Mutating a minibinder against an anti-sigma B factor antagonist

A histidine, able both to hydrogen-bond and to pack with its flat ring, marked a largely helical site on the anti-sigma B factor antagonist of Actinacidiphila alni. A helical binder of 68 residues was modelled against this site. Every structure and outcome below reflects a computed view of the interface, and none was measured in a laboratory.

Target sequence: MLEADADGEQVRLEPQSDSRAVVVLASGDLDYETASVLDAALARAAEVADAVVVDLSAVDFADSTILHILTRARTRAETGSRALFLAGPLNDTLERLFEVTGLGDAFRFSPDRESALAAVPRKWQ

Starting binder: SELEERFREKAKAAETREEAVQLLLEILEAIPDPHELRRFLKSLAEDPETSEYAGIVIDNFLPNFRPQ

The two are predicted to dock like this:
């Protein structure tokens, strides 16, 4: 009955066995409906991981709604003293979105998820 | 509200793109409801006292911000 399972393919949480990070993979066209699924996934990732890596490399299109959602994820990370990284490569549409709004400067970008994972601070426990 | 008054005063006072972007971030953080966010940002963009820098940053954000 629910459409949530199809949204799981556009947004996936991928725990990392040898890192204290969760990768949140977003893919396809992110519209209002997909944006709410992404927001929920980022909130869940922030609850279970020391670092959240948002992999945007498979996103084809997004509007400014993704920026609102990413800003909320940034706030959660700051509140919990956790890291947030945005992993590319970004397509031209996403690069332009971050550039024209100026909001790209608020985020930490990595060229790919592997680079973002390598940058995750290692913690004891 | 005092928070919205402070945002409006900051929007009048922004003298750089960096200040305007920081203001936008603070607004995005403070208003989680996308319909209220859109309404407030439109009110700032339409306010003639809003600085050029704040107006430009908001106008770049709004056209693609379409909550249902």
């Amino acid at each position: 009955m629910l459409e949530a399972d199809a949204d799981g393919e556009q947004v996936r949480l991928e725990p990392q066995s040898d890192s204290r990070a969760v990768v949140v993979l977003a893919s396809g066209d992110l519209d209002y409906e997909t944006a709410s699924v992404l927001d929920a996934a980022l909130a869940r990732a922030a609850e279970v991981a020391d670092a959240v890596v948002v992999d945007l490399s498979a996103v084809d299109f997004a509007d400014s709604t993704i920026l609102h959602i990413l800003t909320r994820a940034r706030t959660r990370a700051e509140t919990g003293s956790r890291a947030l990284f945005l992993a590319g490569p970004l397509n031209d549409t996403l690069e332009r979105l971050f550039e024209v709004t100026g909001l790209g400067d608020a985020f930490r970008f990595s060229p790919d998820r592997e680079s973002a994972l390598a940058a995750v601070p290692r913690k004891w426990q | 509200s005092e928070l919205e008054e402070r945002f409006r005063e900051k929007a009048k006072a922004a003298e750089t793109r960096e200040e305007a972007v920081q203001l936008l971030l603070e607004i995005l953080e403070a208003i989680p409801d996308p319909h209220e966010l859109r309404r407030f940002l439109k009110s700032l963009a339409e306010d003639p006292e809003t600085s050029e820098y704040a107006g430009i940053v908001i106008d770049n954000f709004l056209p693609n911000f379409r909550p249902q």

Leu28, Ile31, Leu37 and Phe65 of the binder surrounded that histidine, the target's His68. Binder Leu24, Leu25 and Phe61 converged on target Leu103, while binder Arg17 and Asn60 hydrogen-bonded to the target backbone around Val100. Each round applied several mutations to the best binder so far, called the reference, which at first was the starting design.

1. Together, V21K, I31R and F65L were expected to hurt badly, and the variant had no dependable pose. Binder Val21 had rested against target Gly102, where the lack of a side chain lets a compact nonpolar group approach closely. A long, charged lysine may have suited this poorly. Binder Ile31 had bonded to target His68 through its backbone, and Phe65 had covered target Ser64, Thr65 and His68.

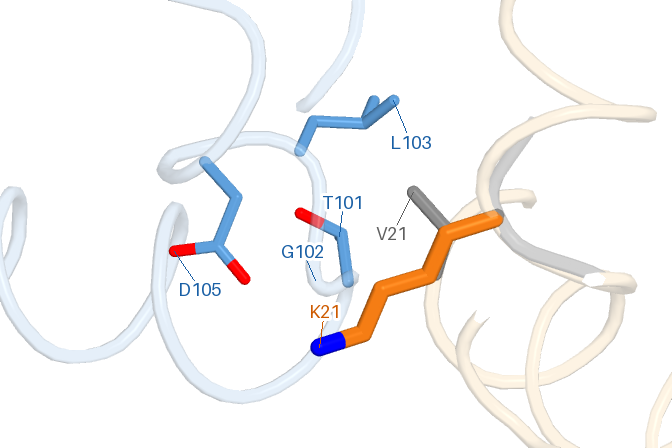
V21K, laid onto the reference pose near target Gly102 and Leu103, with the old side chain gray, the new one orange and target residues blue. Throughout, dashed lines are the polar contacts of just the one model drawn; a bond that most other predictions lack is treated as absent in the text.

2. L28S, F61Y and N64R were expected to hurt severely, leaving the binder's placement uncertain. Serine removed most of the side chain that had packed against target His68 and Thr71. Tyrosine added a hydroxyl to the ring beside target Leu67 and Leu103. Both plausibly weakened nonpolar packing, though the arginine, replacing an asparagine near target Asp63 and Ser64, could also have contributed.

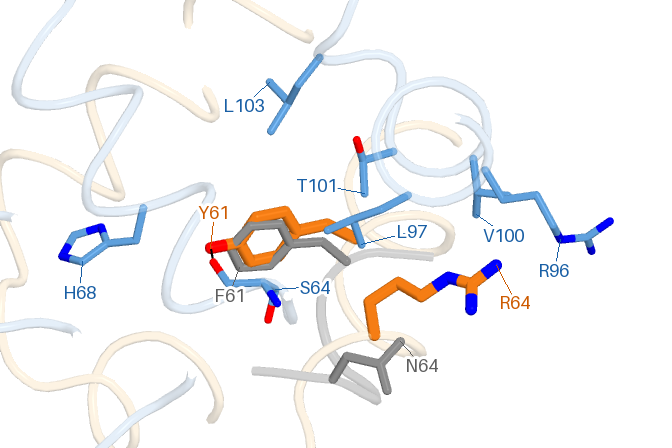
F61Y and N64R, with target Ser64, His68, Leu97 and Leu103.

3. With L25E, I31V and N60D, the binder was expected to suffer greatly, and no reliable complex emerged. Glutamate brought a charge to where binder Leu25 had met target Thr71, Leu103 and Ala106. Aspartate kept the shape of binder Asn60 but lacked its hydrogen-bond donor, probably needed for the bond to the backbone of target Val100.

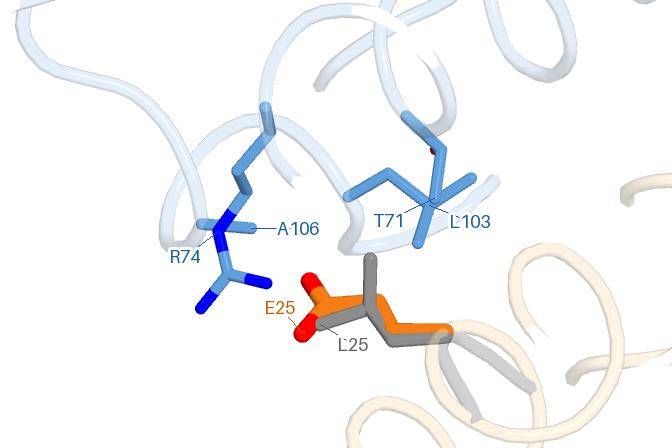
L25E, laid onto the reference pose near target Thr71, Leu103 and Ala106.

4. The next round combined E29V, N60L and F65I, which were expected to do serious harm. No convincing pose was found. Binder Glu29 had only grazed target Thr71 and Thr75, so the other mutations were easier to suspect. Leucine could not repeat the side-chain hydrogen bond to target Val100, and isoleucine offered less surface than the ring at binder position 65.

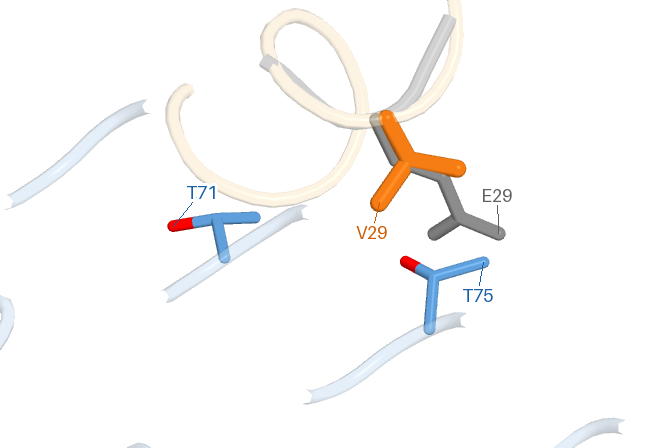
E29V, laid onto the reference pose beside target Thr71 and Thr75.

5. L24H, P34L, L37I and F61I were also expected to hurt greatly, with no settled binding mode. Binder Leu24 and Phe61 had both packed on target Leu103; one became more polar and the other lost its ring, perhaps spoiling that cluster. The remaining mutations altered residues that had brushed or packed against target His68.

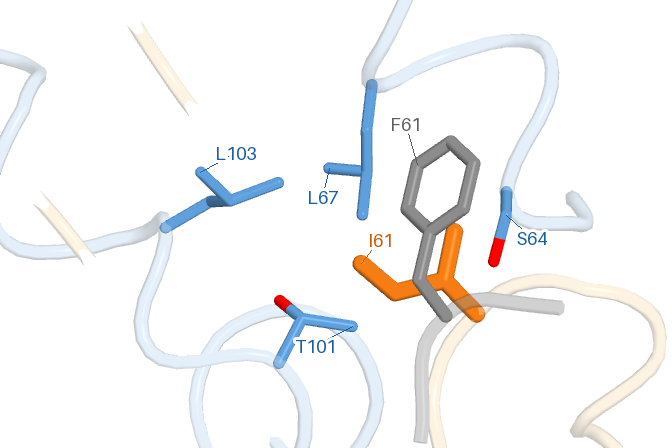
F61I, laid onto the reference pose among target Ser64, Leu67, Thr101 and Leu103.

6. For R17L, V21W and N60M, the expectation was heavy damage, and the binder could not be placed with confidence. Neither leucine nor methionine could replace the side-chain hydrogen bonds that binder Arg17 and Asn60 had made to the target backbone at Glu99 and Val100. Tryptophan may also have crowded the approach to target Gly102.

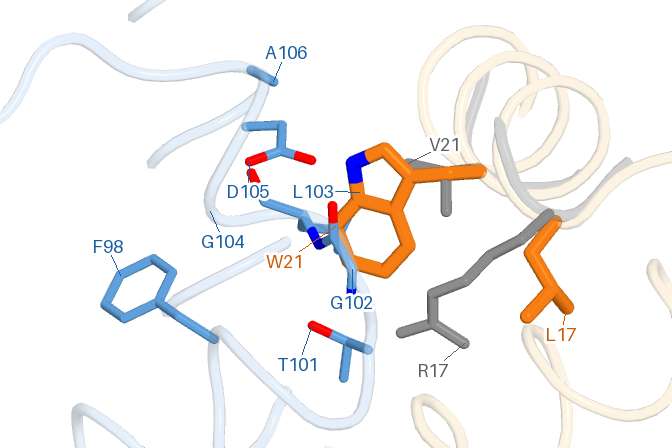
V21W and R17L, laid onto the reference pose near target Phe98, Gly102 and Leu103.

7. V21T, L25N, E29D and F61H were expected to hurt sharply and yielded no trustworthy pose. Threonine, asparagine and histidine put polar groups where nonpolar ones had met target Gly102, Leu103 and Leu67. Burying such groups without partners costs them their bonds to water, a likely reason for the result.

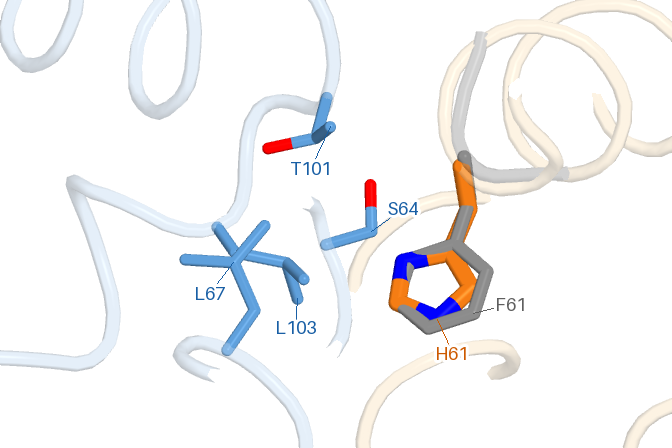
F61H, laid onto the reference pose near target Ser64, Leu67 and Leu103.

8. Introducing L28V, I31P and F61A was expected to hurt considerably, and the pose was again unresolved. Valine and alanine probably left gaps against target His68, Thr71, Leu67 and Leu103. Proline may have constrained the binder loop whose backbone had bonded to target His68. After these rounds, the starting design remained the reference.

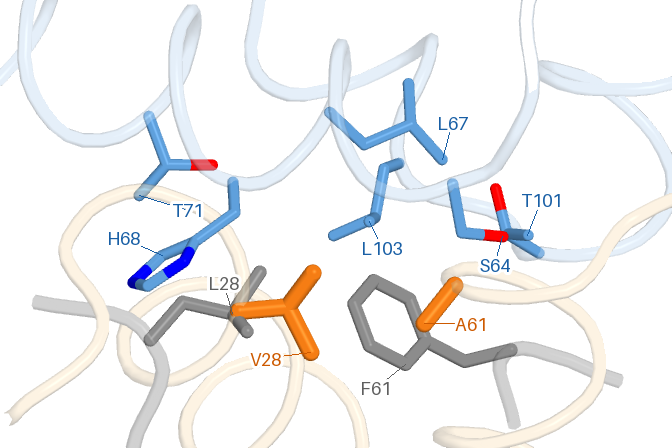
F61A and L28V, laid onto the reference pose with target Leu67, His68, Thr71 and Leu103.

9. P32A, E46D and P63A were expected to help greatly, and all were carried into a new reference. Their own contacts did not explain this. Binder Ala32, like the proline, only skimmed target His68 and Arg72, and positions 46 and 63 had no lasting contact. Elsewhere, binder Glu29 gained a hydrogen bond to target Thr75, Asn64 shifted its packing from target Asp63 to Leu97, and Arg66 packed on the target's Phe61. Removing prolines may have let the backbone settle, but no mutation was tested alone.

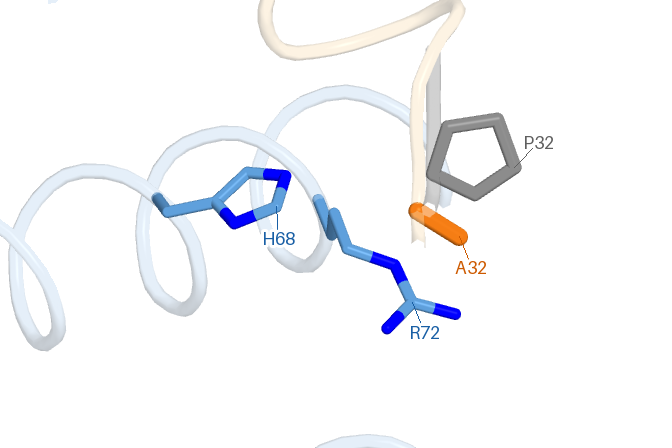
P32A beside target His68 and Arg72.

10. V21T, F61I, N64Y and F65T were expected to hurt markedly, although a pose survived. Binder Thr21 still met target Gly102, and Tyr64 spread over target Arg96, Leu97 and Val100. However, Ile61 lost target Leu67, Leu103 and the backbone bond to Ser64, while picking up Thr101. Binder Thr65 traded packing for a hydrogen bond to target Ser64. The lost aromatic packing probably outweighed the additions.

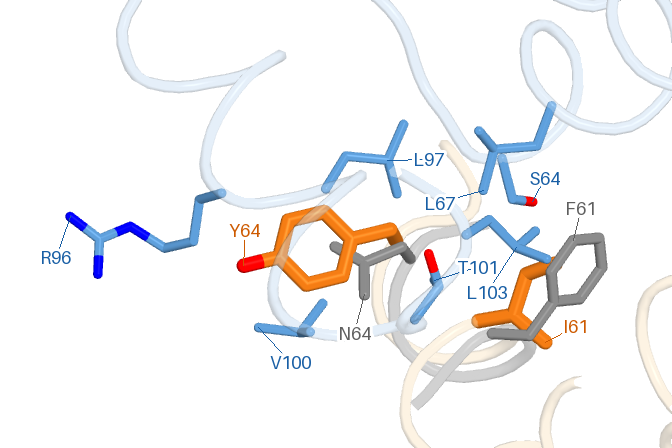
N64Y and F61I, with target Ser64, Leu67, Arg96, Leu97 and Leu103.

11. The combination of L25I, R38G and N64L was expected to hurt, though less drastically. Binder Ile25 kept target Leu103 and Ala106, and Leu64 added packing on target Val100 and further backbone bonding to Ser64. Binder Arg17, however, lost its bond to target Glu99. Position 38 made no steady contact, but glycine could have loosened the binder's third helix. The cause remained unclear.

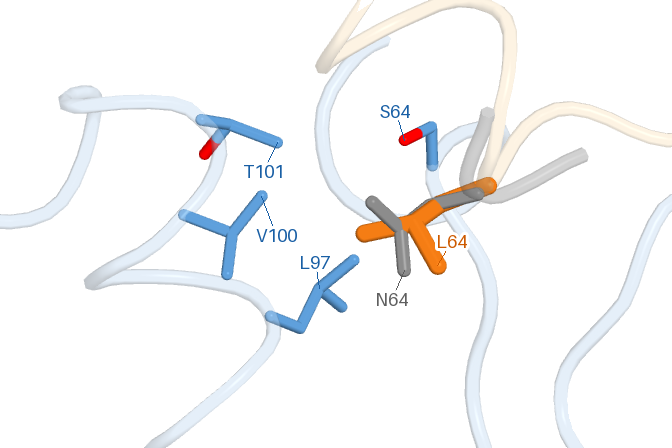
N64L near target Ser64, Leu97 and Val100.

12. L25V, L28A, R66K and Q68N were expected to hurt severely, with no credible complex. Shortening both leucines presumably thinned the binder's second helix where it had met target His68, Thr71, Leu103 and Ala106. Lysine kept the charge of binder Arg66 but not the flat end group, which may have suited the target's Phe61. Binder Gln68 had made only glancing contact.

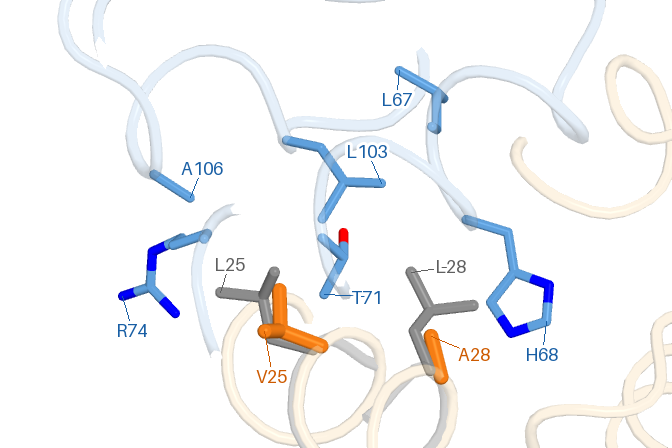
L28A and L25V, laid onto the reference pose near target His68, Thr71, Leu103 and Ala106.

13. From E29M, A32S and N60H, a large setback was expected, and the pose became uncertain. In this reference, binder Glu29 formed a salt bridge with target Arg74 and a hydrogen bond with Thr75, despite the like charge of target Glu78 nearby. Methionine could supply neither. Histidine can donate a hydrogen bond, but perhaps not with the geometry binder Asn60 had offered target Val100.

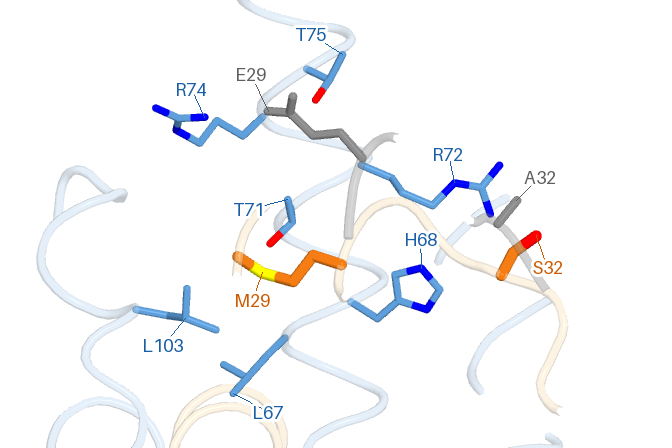
E29M and A32S, laid onto the reference pose near target His68, Arg72, Arg74 and Thr75.

14. E29Y, A32D and N60I, at the same positions, were expected to hurt badly and gave no firm placement. Tyrosine removed the charge that had paired with target Arg74, and isoleucine could not bond through its side chain to target Val100. Binder Asp32 might have complemented target Arg72, but any benefit was hidden.

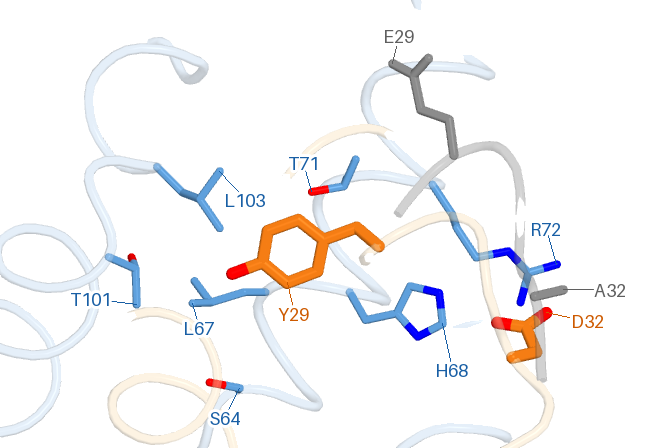
E29Y and A32D, laid onto the reference pose near target His68, Thr71 and Arg72.

15. A32V, L37I and N60S were expected to do great harm, again without a dependable pose. Binder Glu29 was untouched this time, which strengthened the suspicion that Asn60 mattered, since serine was probably too short to reach target Val100. Still, the branched residues at binder positions 32 and 37 could have disturbed the fit around target His68. The round 9 design stayed the reference.

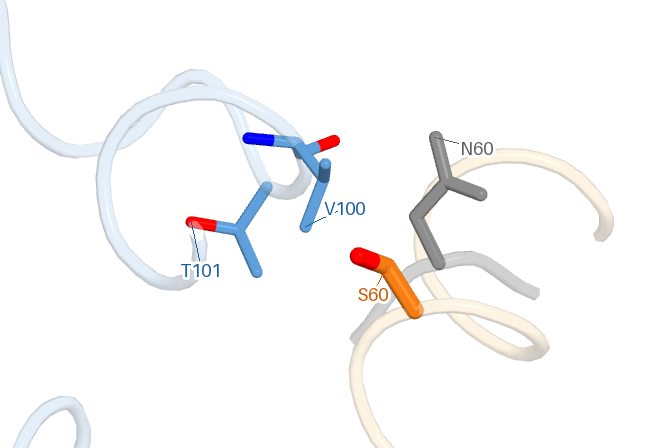
N60S, laid onto the reference pose beside target Val100 and Thr101.

16. E4K, L25I, R38Y and F65Y were expected to help, and this variant became the reference. Binder Tyr65 kept the ring's packing on target Ser64 and Thr65 and added a hydrogen bond to His68. Binder Ile25 held target Leu103 but released Ala106, while Leu28 gained packing on Leu103 and a backbone bond to target Arg72. Binder Glu29 no longer lay close to target Glu78, though binder Phe61 lost target Leu67. Positions 4 and 38 had no steady contacts, and credit could not be divided. Evidently L25I, also present in round 11, could be tolerated.

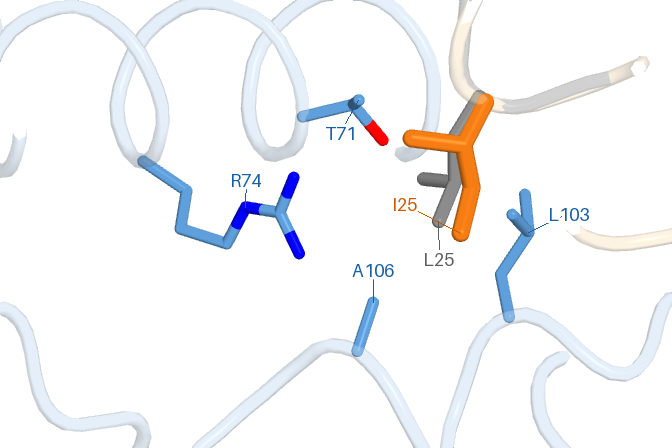
L25I among target Thr71, Arg74, Leu103 and Ala106.

17. D47N, D59G and Y65F were likewise expected to help and were carried forward. Restoring phenylalanine gave up the hydrogen bond to target His68 but kept the packing, suggesting that the ring mattered more than the hydroxyl. Binder Phe61 regained target Leu67, and Arg66 gained a salt bridge to target Asp29 and packing on Asp31, while binder Pro34 and Pro67 left target Tyr32. Neither replaced aspartate had steadily touched the target, so any effect of theirs was presumably indirect.

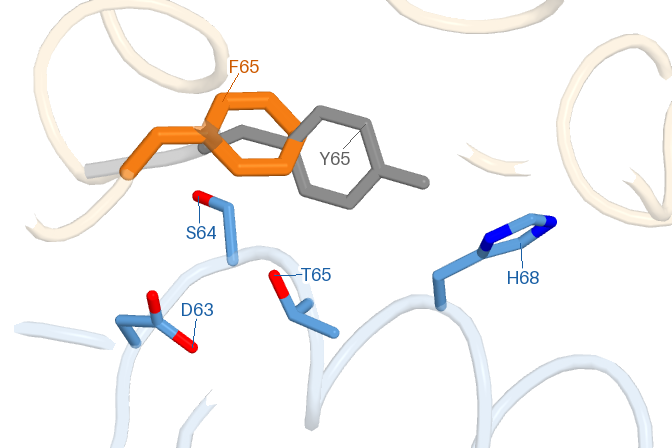
Y65F with target Asp63, Ser64, Thr65 and His68.

18. R17I, F61Y and N64E were expected to hurt greatly and were discarded. Binder Glu64 formed a salt bridge with target Arg96, and Tyr61 added a hydrogen bond to the backbone of target Ser64. Yet Ile17 lost the bond to target Glu99, and both Tyr61 and binder Leu28 lost target Leu103. Leu28 also gave up its backbone bond to target Arg72. The new polar contacts apparently could not repay these losses.

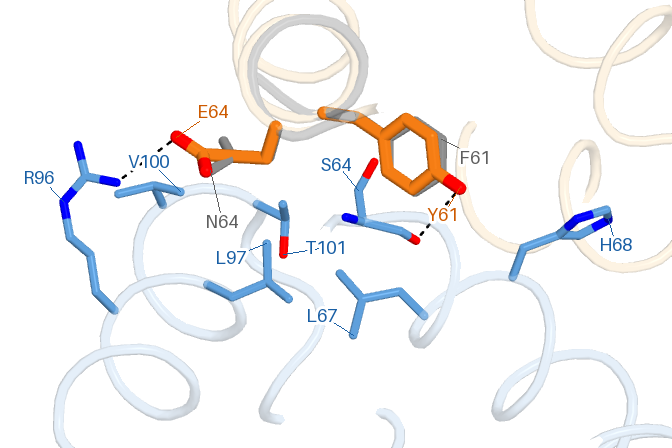
F61Y and N64E, with target Ser64, Leu67, Arg96, Leu97 and Thr101.

The round 17 design was the best overall, with a confidently modelled interface and a far better predicted outcome than the start. It carried E4K, L25I, P32A, R38Y, E46D, D47N, D59G and P63A.

Final binder: SELKERFREKAKAAETREEAVQLLIEILEAIADPHELYRFLKSLADNPETSEYAGIVIGNFLANFRPQ

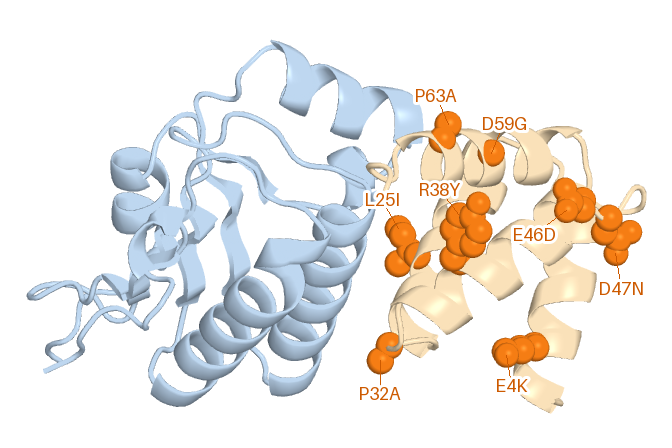
The final complex, with the target pale blue, the binder pale orange and side chains that differ from the start as orange spheres.

Because mutations always came in groups, the preferences at single positions remained inferences. The predictions favored a nonpolar center against target Leu103, built from binder Leu24, leucine or isoleucine at 25, Leu28 and Phe61, with compact Val21 over target Gly102. They favored Leu28 and Leu37 against target His68, and an aromatic ring at binder position 65 over target Ser64 and Thr65.

Around this center, they favored Arg17 and Asn60 for bonding to the target backbone at Glu99 and Val100, Asn64 beside target Ser64 and Leu97, Glu29 for target Arg74 and Thr75, and Arg66 for target Asp29 and Asp31. Every variant that replaced binder Asn60 or Phe61 was expected to fare much worse. The predictions argued against shrinking the central side chains, making them polar, or trading their packing for extra hydrogen bonds. The gains came with that center largely preserved and with changes at or beyond its edge, including alanines in place of the binder's prolines at 32 and 63.